# Side-chain swaps in a nanobody against a RelE/ParE family toxin

An arginine on a loop, beside a run of strand leucines, marked one edge of the site. The target was a type II toxin-antitoxin system RelE/ParE family toxin from Alphaproteobacteria, and the binder was a nanobody. All structures and binding effects described here were computed, not measured.

Target sequence: MQVILSRTATKALRRMPRTDATALLAKLDHWAATGQGDVRPLTGETGLFRLRHGDWRAIFEQRGDVLVLLIAHRREVCR

Starting nanobody: QLQLVESGGGLVQPGGSLRLSCAASGFTLRYQSMAWVRQPHGKGLEYIATIEAGGSDAYYSDSVKGRFTISRDNAKNTLYLQMNSLKPEDTAMYYCARLLVYDGRTIDYKGQGTQVTVSS

Computed backbone of the complex, before any changes:
């Protein structure tokens, strides 16, 4: 099971603080390898999940791989 | 039950304008990269406009750049294509498409299309 990043998610990682980006990626890789992490279904979205690191959220779907659709800050989730 | 339903096509004179709509159901447009592709009769598919997941970043083919605008309304779960300064060469079946996350360019799912005909 691999972590696949959309273009949007890749751009978000480049803009976030480096320590947060590194930690979020490590948590995504750990989830892909073990199924462990702060992961919940995304409310109102069938088949989507979010993984949390601090104020950052990775929105993903899981279809054999972890497909990261976007990464957002808690303040930005409403937009 | 994924659905993409295009509408807004029709017959228009050269220099005219049309706005295409694509109503999505079974998934949320905000989280997906989407495209408009077109197919002139007897020819292959041409990717003409792409909008990235989560935002409004858009990319256009040279054939439509400056004349067409892709956008979406997340509240209505609807994708749009504003087509201005239409030319006979724009005559084609226009499709709304969802793109694969793996490469951001391969069609994952495509609607049934709406015909645009630009003729005098």
């Amino acid at each position: 099971m691999q972590v696949i990043l959309s273009r949007t998610a890749t751009k978000a990682l480049r803009r976030m603080p480096r320590t947060d980006a590194t930690a979020l990626l490590a948590k995504l890789d750990h989830w892909a390898a073990t199924g462990q992490g702060d992961v919940r279904p995304l409310t109102g979205e069938t088949g989507l999940f979010r993984l949390r690191h601090g104020d950052w959220r990775a929105i993903f779907e899981q279809r054999g791989d972890v497909l990261v659709l976007l990464i957002a800050h808690r303040r930005e989730v409403c937009r | 039950q994924l659905q993409l339903v295009e509408s807004g096509g029709g017959l228009v004179q050269p220099g005219g304008s049309l706005r295409l709509s694509c109503a999505a159901s079974g998934f949320t447009l905000r989280y997906q990269s989407m495209a408009w592709v077109r197919q002139p009769h007897g020819k292959g598919l041409e990717y003409i406009a792409t909008i990235e997941a989560g935002g409004s970043d858009a990319y256009y083919s040279d054939s439509v750049k400056g004349r067409f605008t892709i956008s979406r309304d997340n509240a209505k779960n609807t994708l749009y294509l504003q087509m201005n300064s239409l030319k006979p060469e724009d005559t084609a079946m226009y499709y709304c498409a969802r793109l694969l996350v793996y490469d951001g360019r391969t069609i994952d799912y495509k609607g049934q299309g709406t015909q645009v005909t630009v003729s005098s």

Numbering runs sequentially along each chain, without an antibody scheme. That arginine, Arg63, formed a salt bridge with Asp108 in the binder's third antigen-binding loop, CDR3, whose Val101 and Tyr102 lay against target Leu67. In CDR1, Tyr31 sat among the target's Leu42, Glu45, Leu48, Ile59 and Leu70, while CDR2 faced target Arg7, Thr8 and Lys11.

1. With phenylalanine in place of Tyr31 and leucine in place of Gly54, the nanobody's predicted affinity was higher. Phe31 kept the target's Leu42, Glu45 and Leu70 but lost Leu48 and Ile59. In CDR2, Leu54 rested against target Leu70, which glycine had only grazed, and Ala53 settled against target Thr8. Better burial of Leu70 may have helped, though neither swap was tested alone. Both were carried forward.

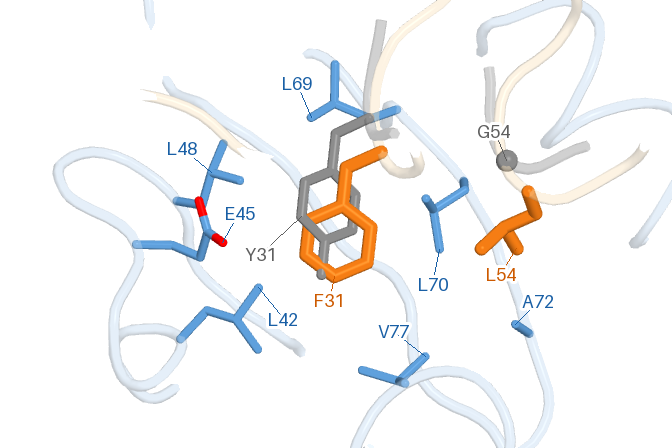
Phenylalanine in place of Tyr31 and leucine in place of Gly54 near target Leu42, Glu45 and Leu70, with old side chains gray, new ones orange and target residues blue. Throughout, dashed lines are the polar contacts of just the one model drawn; the text goes by what most predictions agree on, which may be fewer bonds.

2. Isoleucine in place of Tyr102 made the modelled interaction far weaker. The tyrosine had lain against target Ile4 and Leu67 and hydrogen-bonded to Asp65, whereas the variant could not be placed reliably. Isoleucine is hydrophobic too, but probably could not make up for the ring's reach and hydroxyl.

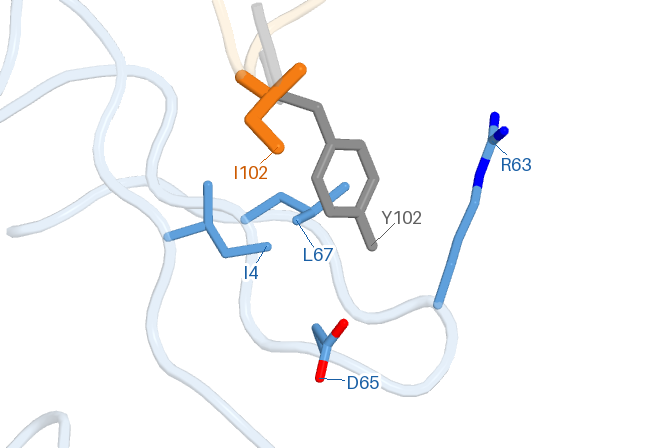
Isoleucine in place of Tyr102, with target Ile4, Asp65 and Leu67.

3. Isoleucine in place of Phe31, together with tyrosine in place of Asp57, gave much lower predicted affinity. No dependable binding mode emerged. The swaps removed both a ring from the target's leucine patch and a CDR2 salt bridge to target Lys11, and either loss could have been responsible.

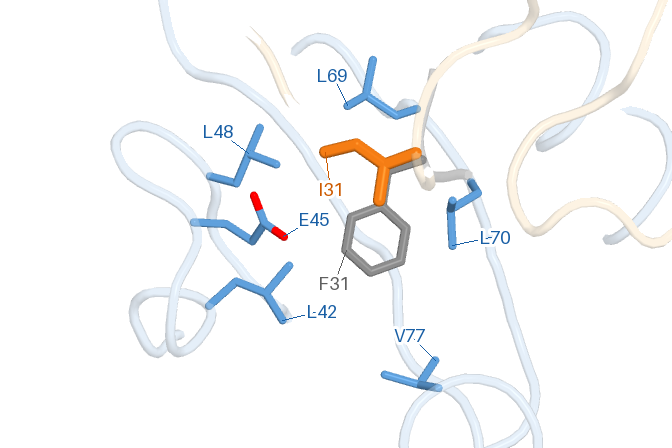
Isoleucine in place of Phe31, with target Leu42, Glu45 and Leu70.

4. With phenylalanine in place of Leu54, the modelled interaction weakened sharply. Leucine had fitted against target Leu70, but the variant's position was uncertain. Since glycine and leucine were both accommodated, the rigid ring was perhaps too bulky here.

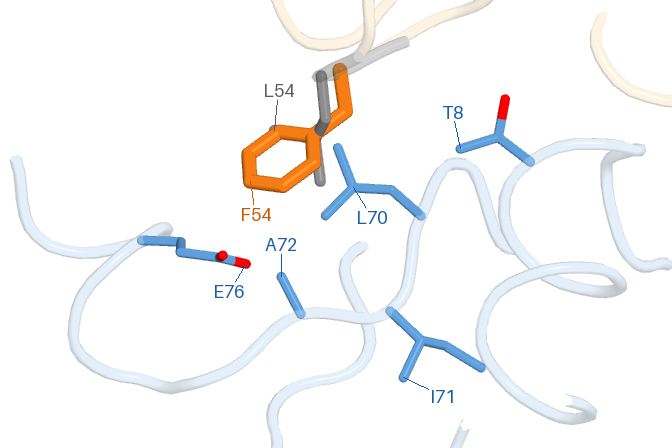
Phenylalanine in place of Leu54, with target Thr8, Leu70 and Ala72.

5. Alanine in place of Val101 left predicted affinity far lower. Valine had nestled against the target's Ser6, Leu67 and Leu69, and without it no convincing complex formed. A lone methyl group presumably could not cover that strand surface.

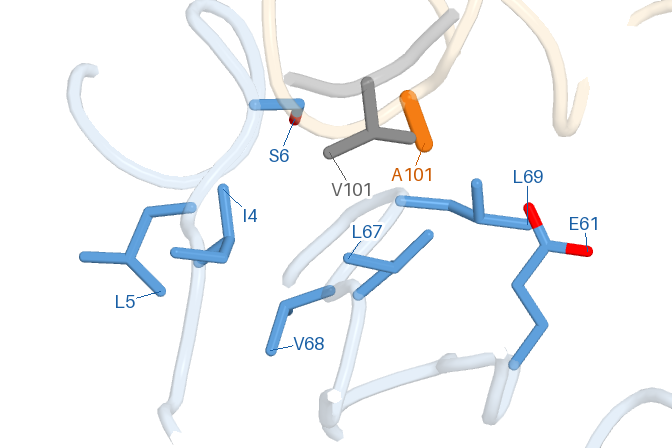
Alanine in place of Val101, laid onto the earlier design's pose, with target Ser6, Leu67 and Leu69.

6. Tryptophan in place of Phe31 made the modelled interaction stronger. The indole kept the target's Leu42, Glu45 and Leu70, reached Leu48 and Val77, and hydrogen-bonded to Glu45. Fuller coverage of this largely hydrophobic patch apparently outweighed losses in CDR2, where Glu52 gave up its salt bridge to target Arg7 and Ala53 its packing against Thr8. This became the best design so far.

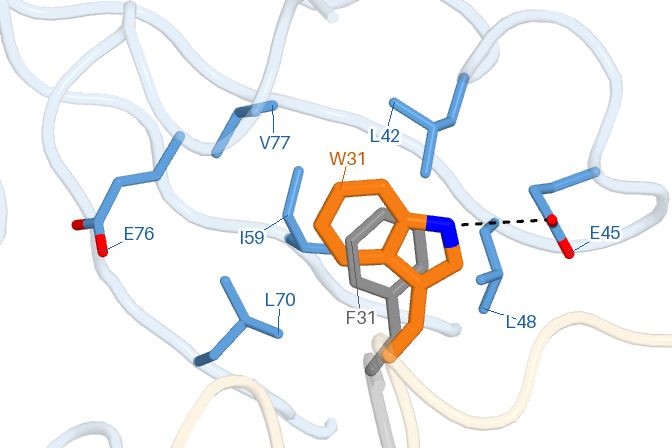
Tryptophan in place of Phe31, with target Leu42, Glu45, Leu48, Leu70 and Val77.

7. With asparagine in place of Leu100 in CDR3, predicted affinity was much lower. Leucine had leaned on target Arg63, and the variant found no reliable placement. Arginine offers a nonpolar stem as well as a charge, which a polar amide would probably cover poorly.

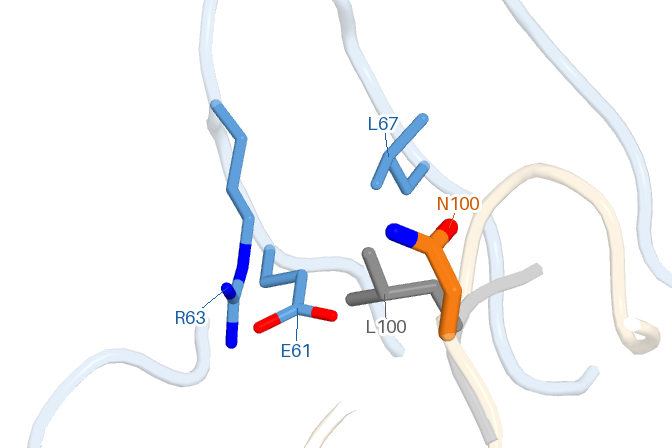
Asparagine in place of Leu100, laid onto the earlier design's pose, with target Glu61, Arg63 and Leu67.

8. Tyrosine in place of Trp31 and proline in place of Val101 greatly weakened the modelled interaction. In the best design so far, Val101 touched target Ile4, Leu5, Ser6, Leu67 and Leu69. Proline may have distorted CDR3 while the smaller ring covered less of the leucine patch, but the structure was too uncertain to tell.

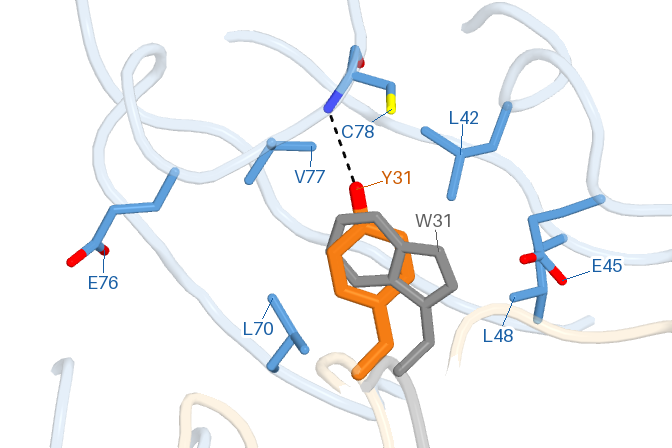
Tyrosine in place of Trp31, with target Leu42, Leu48, Leu70 and Val77.

9. Serine in place of Glu52 sent predicted affinity far lower. The glutamate had lain along target Arg7, Thr8 and Lys11, pairing its charge with the lysine. The variant gave no trustworthy geometry, plausibly because a short, neutral side chain could not engage this basic helix.

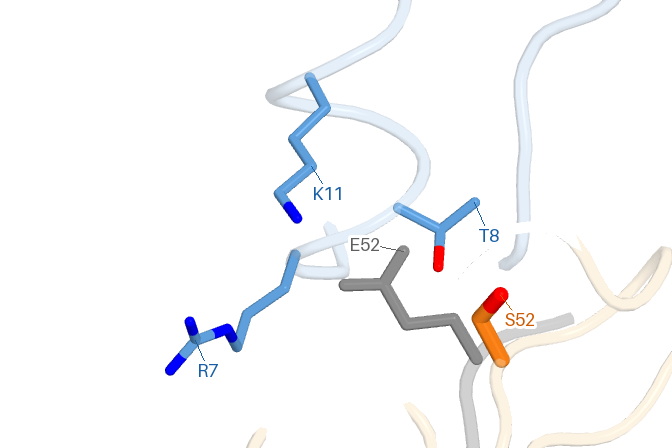
Serine in place of Glu52, with target Arg7, Thr8 and Lys11.

10. With tyrosine in place of Asp108, the modelled interaction became much weaker. Aspartate had formed a salt bridge to target Arg63, despite the like charge of nearby Glu61. The variant had no well-defined placement, and either lost charge or added bulk could have been the cause.

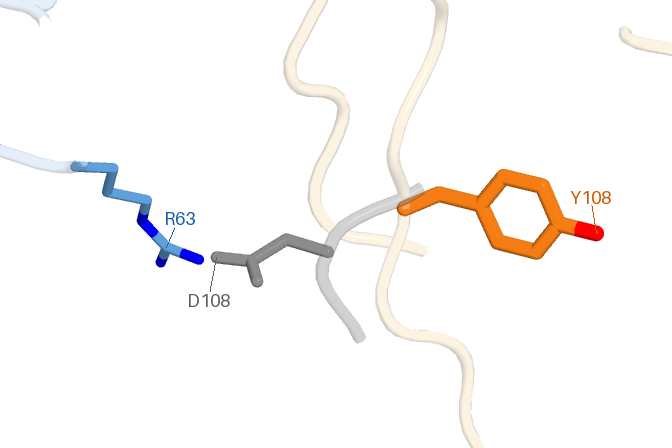
Tyrosine in place of Asp108, laid onto the earlier design's pose, with target Arg63.

11. Asparagine in place of Asp108 also gave far lower predicted affinity, again without a reliable complex. Asparagine is nearly the same size as aspartate but neutral, so this result pointed to the charge pairing with target Arg63 as the important feature.

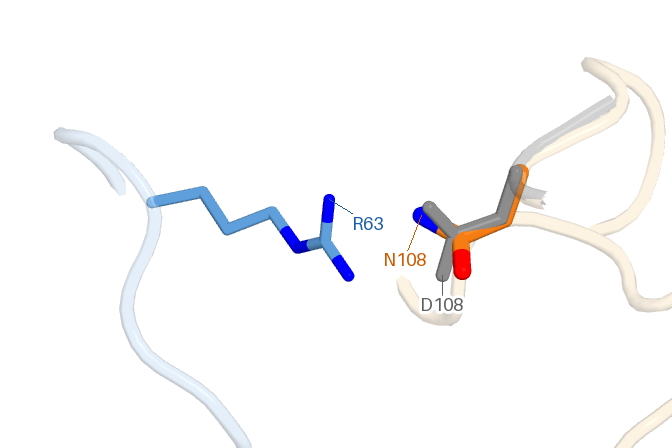
Asparagine in place of Asp108, laid onto the earlier design's pose, with target Arg63.

12. Tyrosine in place of Trp31, combined with serine in place of Leu100, left the modelled interaction far weaker. Tyr31 lost target Val77 and the hydrogen bond to Glu45, and Ser100 made no lasting contact where leucine had met Arg63. Binder Val101 also slipped off target Ile4 and Leu5. CDR2 regained its salt bridge to target Arg7 and its packing against Thr8, evidently without making up the difference.

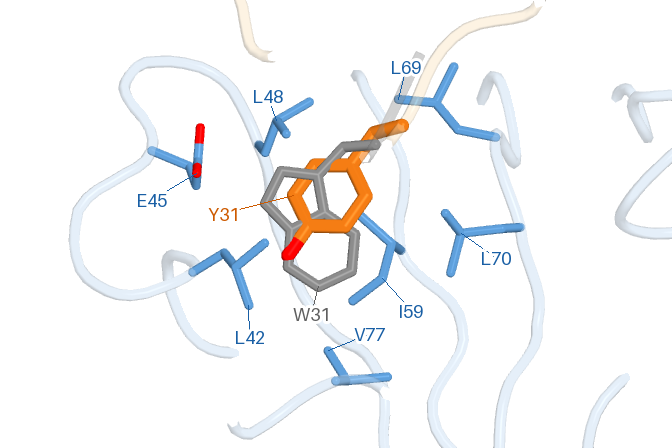
Tyrosine in place of Trp31, with target Glu45, Leu48, Leu70 and Val77.

13. With arginine in place of Gln32 in CDR1, predicted affinity was higher. Glutamine had only brushed target Leu48 and Leu69, whereas arginine lay along Leu69 and formed a salt bridge with Glu61. Those gains seemed to outweigh its closeness to the positive target Arg63 and the loss of binder Trp31's hydrogen bond to Glu45. The swap joined the best design so far.

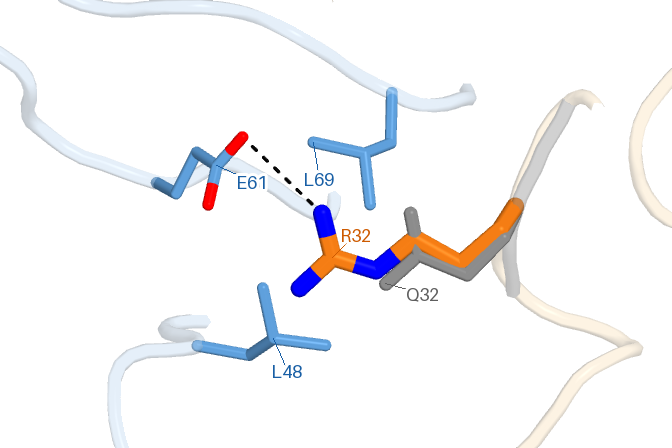
Arginine in place of Gln32, with target Leu48, Glu61 and Leu69.

14. Tyrosine in place of Trp31 and glutamate in place of Asp108 weakened the modelled interaction. Glu108 preserved the salt bridge to target Arg63, and binder Ala53 gained packing and a backbone hydrogen bond with Thr8. However, Tyr31 lost target Leu48 and Val77, and Val101 lost target Ile4 and Leu5. Reduced packing was a plausible cause, although the swaps were not separated.

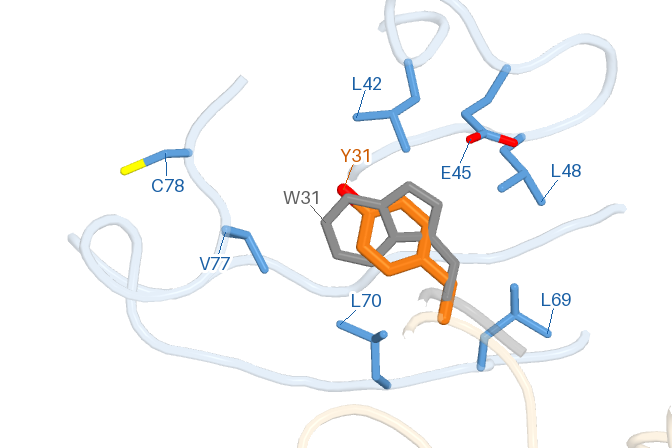
Tyrosine in place of Trp31, with target Leu42, Leu48, Leu69 and Val77.

15. With tyrosine in place of Trp31 and glutamate in place of Tyr102, predicted affinity was much lower. Binder Tyr31 and Val101 shed the same contacts as in the preceding variant. Glu102 kept target Leu67 but lost Ile4 and the hydrogen bond to Asp65. The steeper fall suggested that an acid near Asp65 was a poor substitute for the ring.

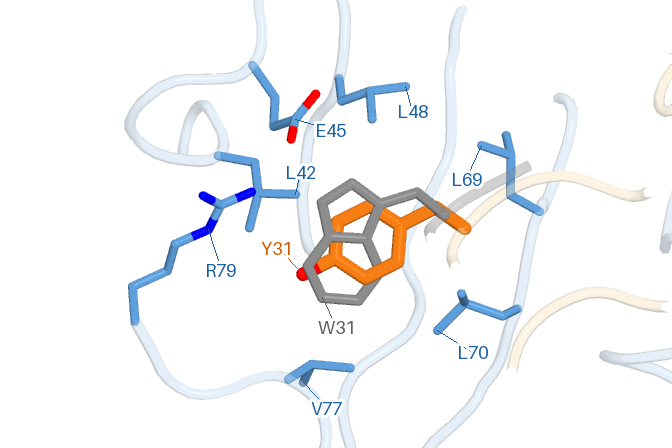
Tyrosine in place of Trp31, with target Leu42, Glu45, Leu70 and Arg79.

16. Lysine in place of Arg30 and phenylalanine in place of Tyr102 made the modelled interaction far weaker. In CDR1, Arg30 had hydrogen-bonded to the backbone of target Glu76, while lysine merely skimmed Leu70 and Val77. Phe102 lost target Asp65 and Leu67 and hardly reached Ile4, and binder Glu52 and Val101 lost some packing too. Either missing hydrogen bond may have served to seat its loop.

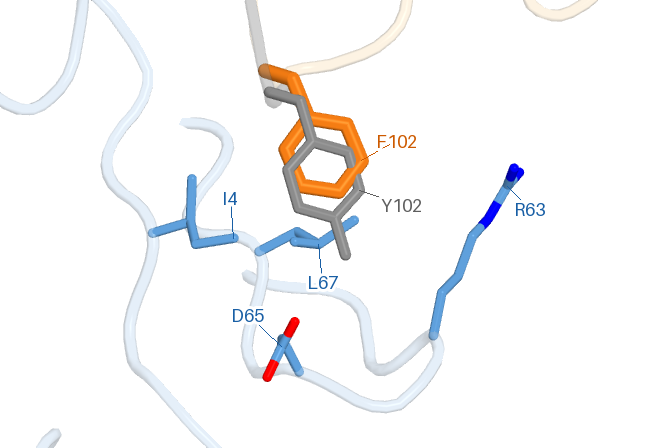
Phenylalanine in place of Tyr102, with target Ile4, Asp65 and Leu67.

17. Histidine in place of Ala53 gave far lower predicted affinity. Alanine had scarcely met target Thr8, Leu69 and Leu70, whereas histidine pressed against them and hydrogen-bonded to the Leu69 backbone. Binder Glu52 lost its packing against target Lys11 but gained a salt bridge to Arg7, and Trp31 reached target Ile59. The contacts, mostly gains, did not explain the result.

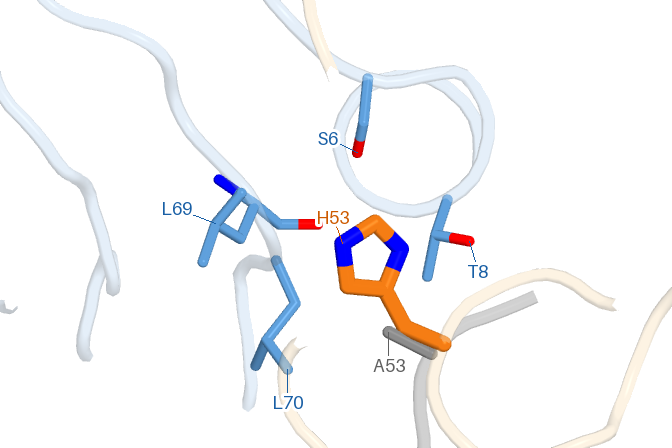
Histidine in place of Ala53, with target Thr8, Leu69 and Leu70.

The best design overall was variant 13, whose predicted affinity was far higher than that of the starting nanobody. It carried tryptophan in place of Tyr31, arginine in place of Gln32 and leucine in place of Gly54.

Final nanobody: QLQLVESGGGLVQPGGSLRLSCAASGFTLRWRSMAWVRQPHGKGLEYIATIEALGSDAYYSDSVKGRFTISRDNAKNTLYLQMNSLKPEDTAMYYCARLLVYDGRTIDYKGQGTQVTVSS

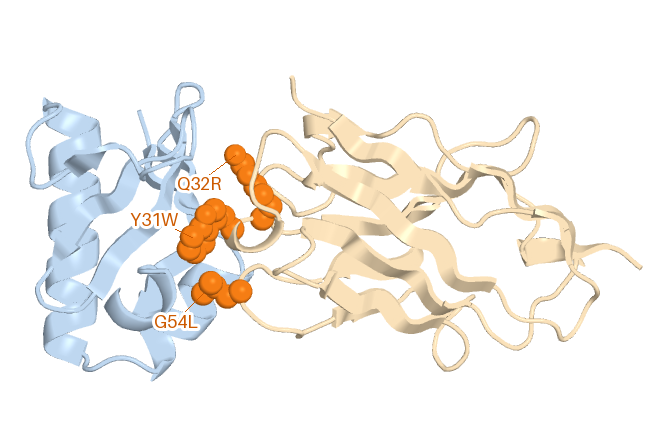
The whole final complex, with the target pale blue, the binder pale orange and the side chains that differ from the start as orange spheres.

Against this target, the predictions favored a hydrophobic center flanked by matched charges. In CDR1, that meant tryptophan at 31 to cover target Leu42, Leu48, Leu70 and Val77, and arginine at 32 to reach Glu61. In CDR2, they favored glutamate at 52 facing target Lys11, with leucine at 54 against Leu70. In CDR3, they favored valine at 101 on the target's strands, tyrosine at 102 spanning Ile4, Leu67 and Asp65, and both leucine at 100 and an acid at 108 against Arg63. Binder Arg30 and Asp57 also looked worth keeping, though neither was changed alone.

The predictions argued against neutralizing binder positions 52 or 108, making 100 polar, trimming Val101, giving up Tyr102, or putting rings at 53 or 54.